User: An arginine on a helix of small, acid-soluble spore protein I, from Paenibacillaceae, sits amid the site this nanobody is designed against.

The target is: MQNFNLRQAIIMRVQDKSSEELTDIIDSSINSDEKTLPGLGVLFEMIWQNSEKREQNRMVQCLHNHLHPQS

The starting nanobody is: QVQLVESGGGMVQPGGSLRLSCAASGFTFSGSVMSWVRRAPGKGPEWVSTISGSGSLTDYADSVKGRFTISRDNAKNTLYLQMNSLKPEDTALYYCAKEKNILVPELAYWGQGTQVTVSS

Co-folded model of the target and the binder:
Amino acid sequence: MQNFNLRQAIIMRVQDKSSEELTDIIDSSINSDEKTLPGLGVLFEMIWQNSEKREQNRMVQCLHNHLHPQS
Amino acid sequence: QVQLVESGGGMVQPGGSLRLSCAASGFTFSGSVMSWVRRAPGKGPEWVSTISGSGSLTDYADSVKGRFTISRDNAKNTLYLQMNSLKPEDTALYYCAKEKNILVPELAYWGQGTQVTVSS
């Protein structure tokens, strides 16, 4: 009866967290066990879906600049 | 290191009640999602219930909804399972369990378990 859904599992775990706690969760998952990457992906998806277009563009630009550093 | 110790099991008649406890140490209990899992004789583990770190969100297997209540006391580092209207099919070894990382919803740490036996 219980169907695994990663999005719902992560939401259950983080929904009661403060901004400070969410920051700590993210920070502790960076350069950590690769098993955290799907969960980080769920968090990023929620951030993206609840961000305005300007913020989305800024996030993409940050990523693009990292992948293509300018001399 | 993570330690989880279950207690409160016993023998009860159908329709009876028990309250299980799980004493936790070696980690920040209030920040951890906690789960109850049971293992009936000759069967694999069956998820029973999960509670968020604050206790504000709970979830239950369909087989126990309305009869079992998960709760926690973060000041005492203790997880609870109130089991009411017990049935013979609830007979199992009951474990409390947790994930290693909050972003990896896989149970990694388990206690020894406490036996619950429901029979007339």

How do they meet?

Reply: All structures and binding effects here are predicted by computation, not measured in a laboratory. Numbering runs sequentially along each chain, without an antibody scheme. That arginine, target Arg13, forms a salt bridge with binder Glu99 and touches binder Val33, Ile102 and Pro105. CDR2 lies against target Met12, Gln15 and Asp16, while CDR3 covers a largely hydrophobic helical surface.

User: How's binding affected by E99P?

Reply: Positively, the predictions say, and this variant becomes the template. Proline in CDR3 gives up the salt bridge and simply rests against target Arg13. Binder Ile102 and Val104 gain backbone hydrogen bonds to that arginine, and binder Asp59 meets target Met12, although binder Pro105 stops packing against target Ala9 and Arg13. Proline's rigid ring may hold the loop in a shape that suits the new bonds.

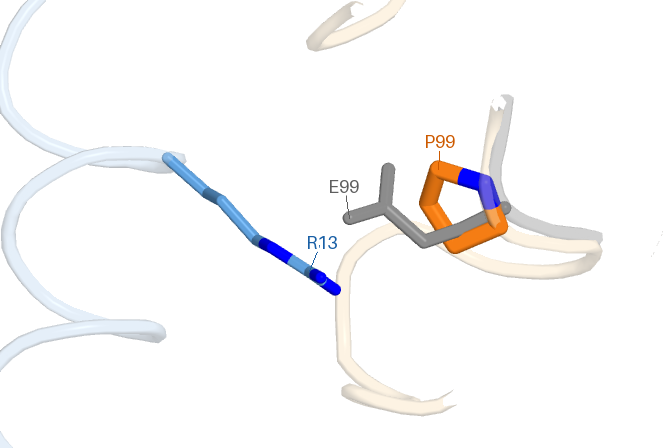
E99P beside target Arg13, with the old side chain gray, the new one orange and the target's residues blue. Throughout, dashed lines are the polar contacts of just the one model drawn; the text goes by what most predictions agree on, which may be fewer bonds.

User: How does S54N alter the way the binder recognises the target?

Reply: Predicted recognition worsens. In CDR2, Ser54 hydrogen-bonds to target Asp16 through both backbone and side chain. Asparagine keeps only the backbone bond, perhaps because its longer amide cannot sit where the hydroxyl does. New contacts from binder Trp47 to target Met1 and binder Ile102 to target Val14 do not compensate.

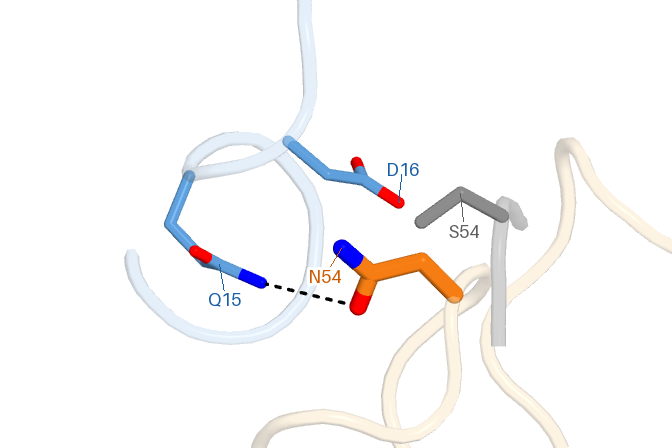
S54N with target Gln15 and Asp16.

User: Assess whether G53Y damages binding to the target.

Reply: It does; modelled binding suffers greatly. Gly53 in CDR2 only grazes target Asp16, yet with tyrosine no reliable complex emerges. There may be no room for a ring, or the loop may need a backbone shape that glycine adopts most easily.

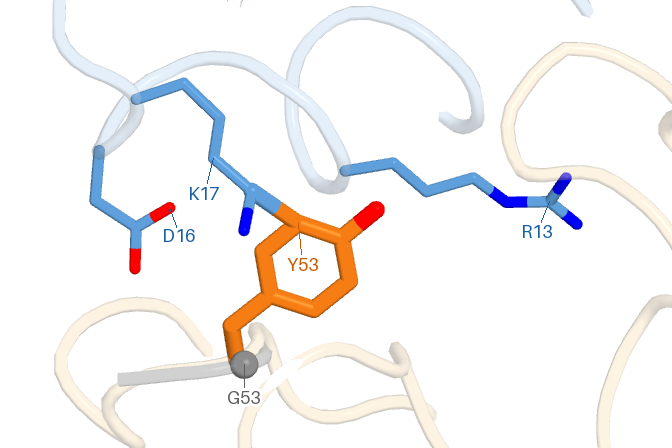
G53Y with target Arg13, Asp16 and Lys17.

User: Is P99T tolerated without loss of affinity?

Reply: No, a large loss is predicted. Binder Pro99 leans on target Arg13, whereas the threonine variant cannot be placed with confidence. Threonine has neither proline's ring nor a charge to attract arginine, which may leave CDR3 poorly positioned.

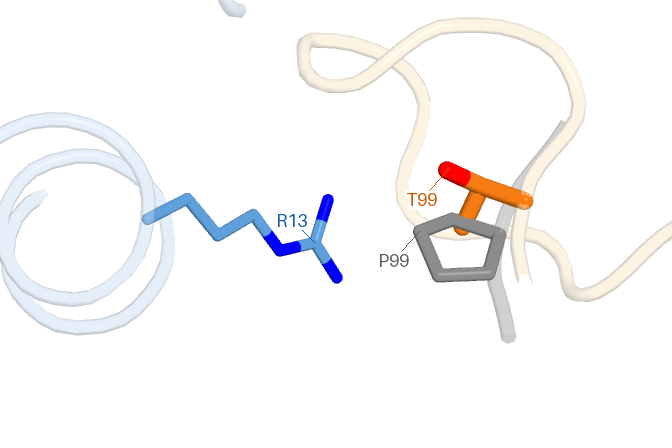
P99T beside target Arg13.

User: How's binding affected by L103K?

Reply: Very negatively, by prediction. Leu103 in CDR3 nestles among target Ile10, Ile25, Gly39, Leu40 and Leu43. The lysine variant has no dependable binding arrangement, probably because burying a charge in this hydrophobic pocket costs too much.

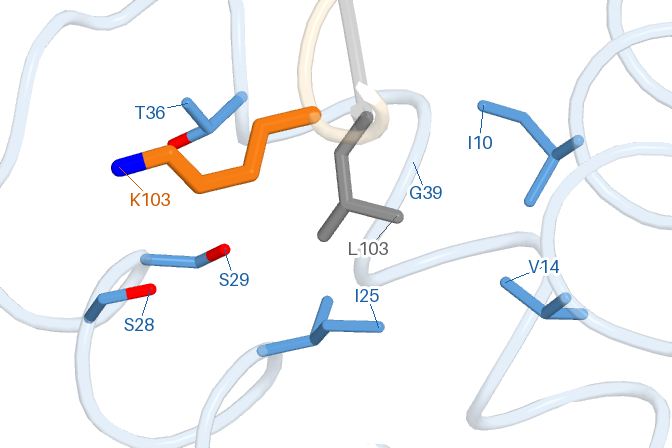
L103K among target Ile10, Val14, Ile25, Thr36 and Gly39.

User: How does L103Q alter recognition?

Reply: Computed recognition worsens sharply. Leucine's fit in the pocket gives way to an uncertain placement of the binder. Glutamine is neutral, so charge alone cannot be the difficulty here; its polar amide probably finds too few partners to replace the water it sheds.

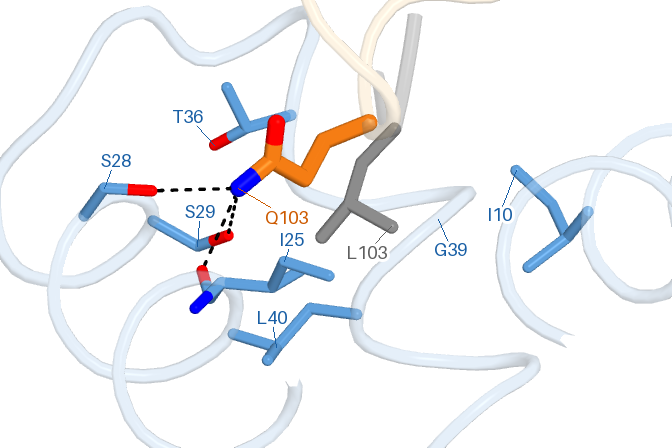
L103Q among target Ile10, Ile25, Gly39 and Leu40.

User: Assess whether S52D damages binding.

Reply: It does, and the predicted damage is severe. In the template, Ser52 of CDR2 hydrogen-bonds to target Asp16. Aspartate yields no trustworthy complex, plausibly because it brings two negative charges together.

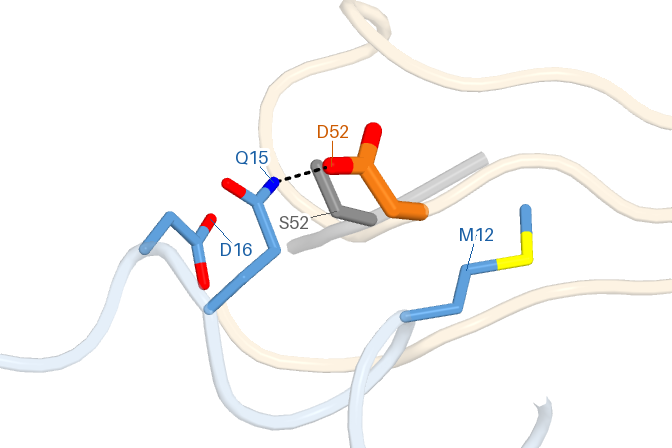
S52D with target Met12, Gln15 and Asp16.

User: Is P99Q tolerated without loss of affinity?

Reply: No, expected affinity falls steeply. Proline sits against target Arg13, but the glutamine variant is too uncertainly placed for its contacts to be read. As with threonine, losing the ring's restraint on CDR3 is a reasonable explanation.

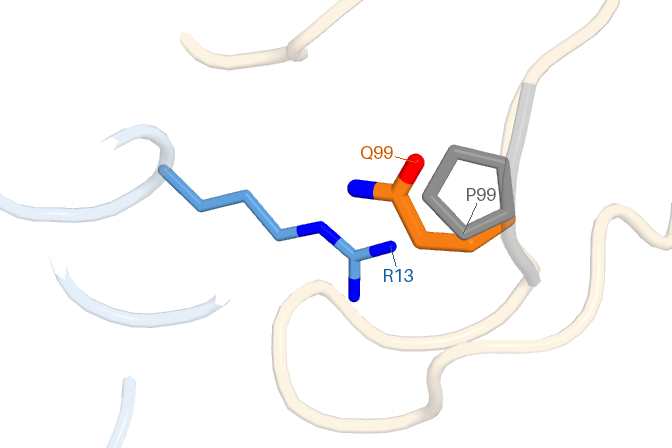
P99Q beside target Arg13.

User: How's binding affected by L103Y?

Reply: Negatively, and by a wide predicted margin. Leucine fits between target Ile10, Ile25 and their neighbours, while tyrosine gives no convincing complex. Its rigid ring may be too large, and its hydroxyl too polar, for this pocket.

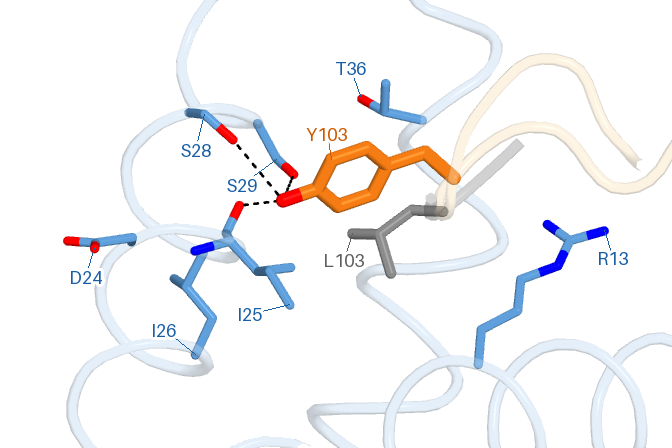
L103Y with target Arg13, Ile25, Ser28, Ser29 and Thr36.

User: How does P105I alter the way the binder recognises the target?

Reply: Predicted recognition improves, and the change joins E99P in the template. Isoleucine keeps this CDR3 position's contacts with target Phe4 and Leu6 and its backbone hydrogen bond to target Arg13. Nearby, binder Asn101 gains a hydrogen bond to target Ser29. A branched hydrocarbon suits those nonpolar neighbours, but its partners are unchanged, so the benefit may come from the loop settling differently.

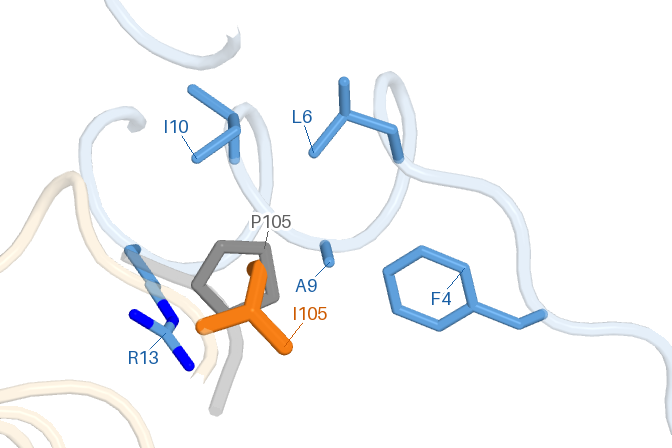
P105I with target Phe4, Leu6, Ala9, Ile10 and Arg13.

User: Assess whether N101H damages binding.

Reply: It doesn't; modelled binding improves, and the template takes on this change too. Asn101 in CDR3 hydrogen-bonds to target Ser29 and touches target Thr36. Histidine bonds to target Ser28 instead and lies against Ser28, Ser29 and Thr36. Binder Leu103 also reaches Thr36, though binder Ile105 loses its backbone bond to target Arg13. A polar ring seems to suit this hydroxyl-rich patch, offering both hydrogen bonding and a broad face.

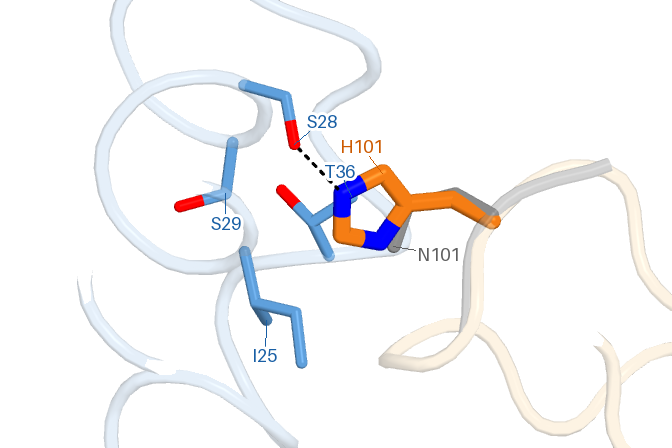
N101H with target Ile25, Ser28, Ser29 and Thr36.

User: On this template, is P99Q tolerated without loss of affinity?

Reply: No, much of the predicted affinity is lost. Proline now only brushes target Arg13, and so does glutamine, so the contacts do not explain the gap. An effect on loop shape remains plausible.

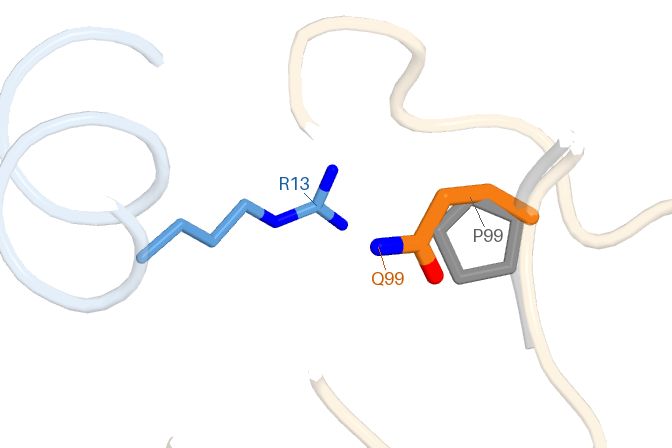
P99Q and target Arg13.

User: How's binding affected by V33I?

Reply: It isn't, really: the prediction is about the same, and the template keeps valine. Either side chain at this CDR1 position rests against target Arg13, so the extra carbon appears to fit without adding anything useful.

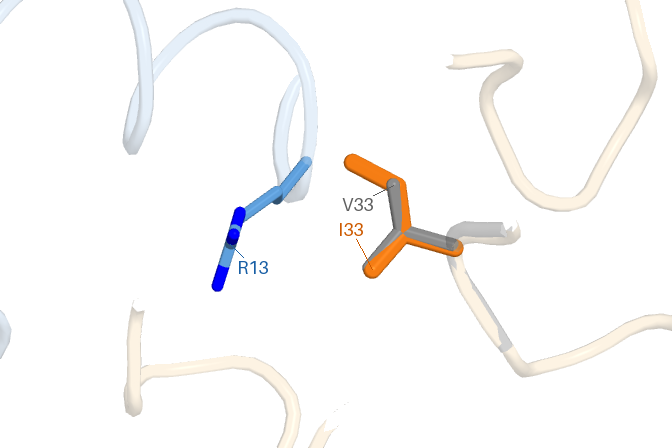
V33I beside target Arg13.

User: How does I105W alter recognition?

Reply: Recognition is predicted to be far worse. Binder Ile105 contacts target Phe4 and Leu6. Tryptophan keeps Leu6 and restores the backbone bond to target Arg13, but trades Phe4 for target Gln2. Its bulky rings probably fit this nonpolar patch less snugly than a compact side chain does.

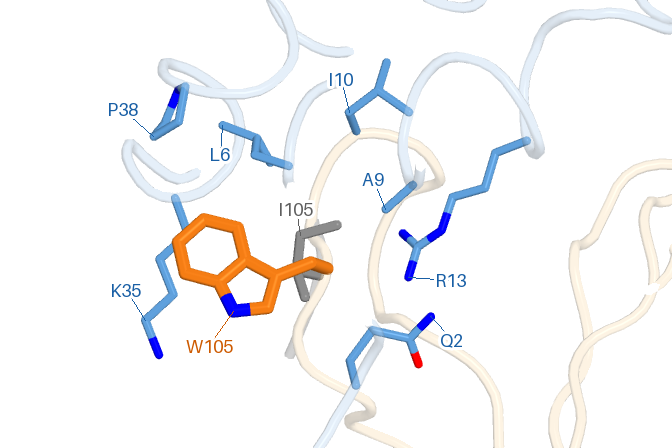
I105W with target Gln2, Leu6, Ala9, Ile10 and Arg13.

User: Assess whether H101A damages binding.

Reply: It does; computed binding suffers. Alanine loses histidine's hydrogen bond and its contact with target Ser28, Ser29 and Thr36, and merely skims target Arg13. Binder Ile105 gains target Ile10, while binder Trp47 parts from target Gln2. A methyl group is probably too short to cover the polar patch.

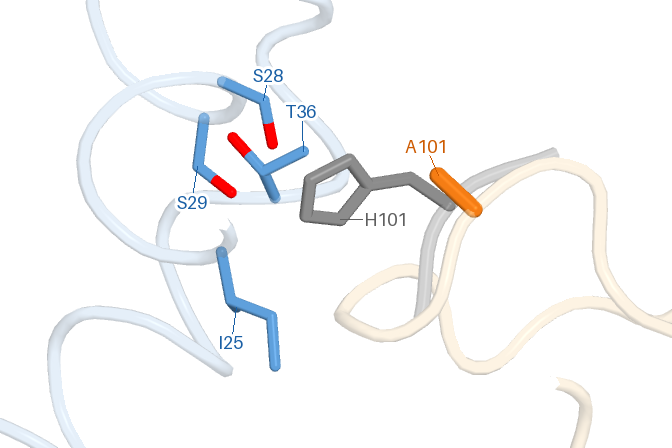
H101A with target Ile25, Ser28, Ser29 and Thr36.

User: Is P99D tolerated without loss of affinity?

Reply: No, predicted affinity drops, even though aspartate makes a salt bridge with target Arg13, which proline hardly reaches. Binder Ile105 shifts from target Leu6 to Ala9 and Arg13, and binder Trp47 loses target Gln2. As with the starting glutamate, charge pairing seems to repay only part of what proline offers.

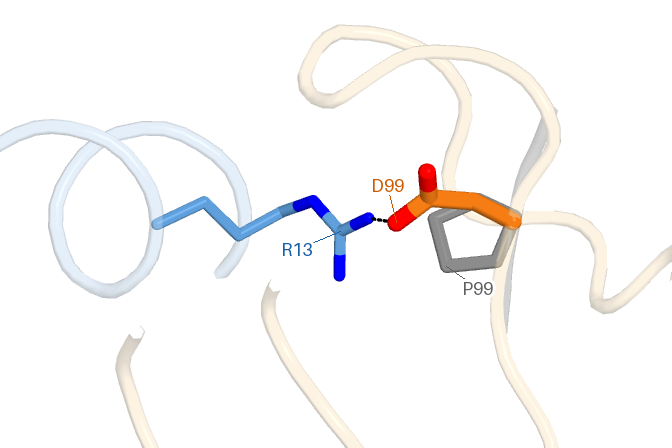
P99D beside target Arg13.

User: How's binding affected by G53R?

Reply: Very negatively, according to the prediction. Glycine makes only glancing contact with target Asp16, and although arginine could in principle pair with that acid, no credible complex results. Together with tyrosine, this suggests a limit on space or backbone shape in CDR2.

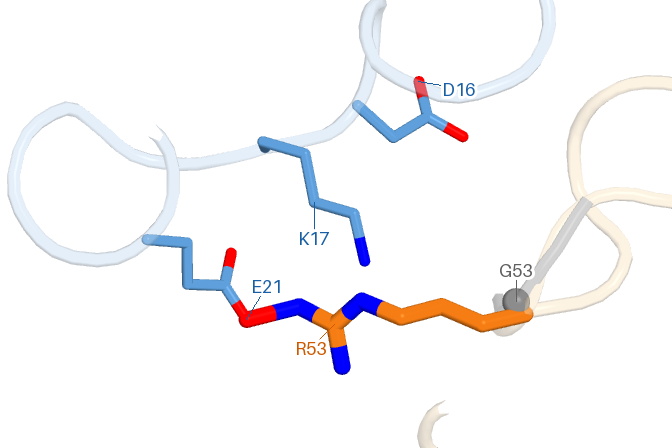
G53R with target Asp16, Lys17 and Glu21.

User: How does S52I alter the way the binder recognises the target?

Reply: Predicted recognition is essentially unchanged, so serine stays. Isoleucine replaces the hydrogen bond to target Asp16 with packing against target Met12 and Asp16. Binder Thr50 loses Met12, while binder His101 gains target Ile25. The new packing may offset the lost bond, which appears dispensable.

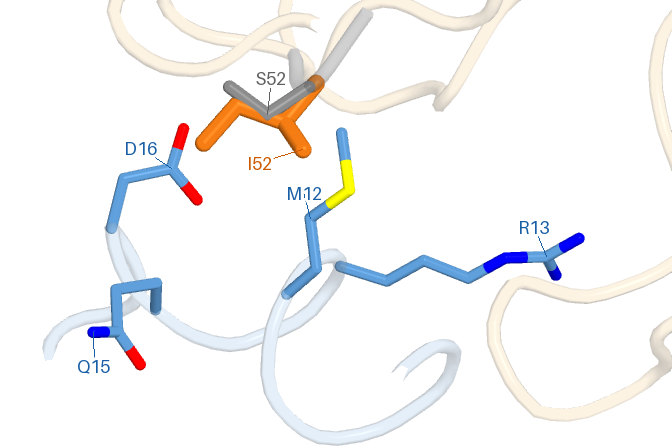
S52I with target Met12, Arg13, Gln15 and Asp16.

User: Which design comes out best overall?

Reply: The template carrying E99P, N101H and P105I, all in CDR3. It is predicted to bind far better than the starting nanobody, with a confidently modelled interface.

Its sequence is: QVQLVESGGGMVQPGGSLRLSCAASGFTFSGSVMSWVRRAPGKGPEWVSTISGSGSLTDYADSVKGRFTISRDNAKNTLYLQMNSLKPEDTALYYCAKPKHILVIELAYWGQGTQVTVSS

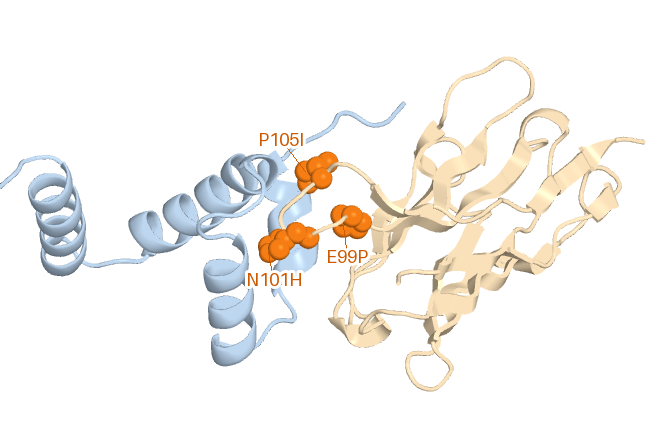
The whole final complex, with the target pale blue, the binder pale orange and the side chains that differ from the start as orange spheres.

User: What does this target want from a binder?

Reply: The predictions favor a CDR3 with aliphatic side chains of moderate size: Leu103 in the pocket around target Ile10, Ile25, Leu40 and Leu43, and Ile105 against target Phe4 and Leu6. They favor the polar ring of binder His101 over target Ser28, Ser29 and Thr36. At binder position 99 they prefer proline even to a salt bridge, probably because it shapes the loop for backbone hydrogen bonds from Ile102 and Val104 to target Arg13. Binder Glu106 pairs with target Lys35, though no variant tests its worth.

In CDR2, they favor Gly53 and the short hydroxyl side chain of Ser54 beside target Asp16. There is some freedom at binder position 52, which takes serine or isoleucine, and at 33 in CDR1, which takes valine or isoleucine.

On the binder, the predictions argue against polar or charged residues at 103, bulky ones at 53 or 105, an acid at 52, a longer amide at 54, trimming His101 to alanine, and giving up Pro99.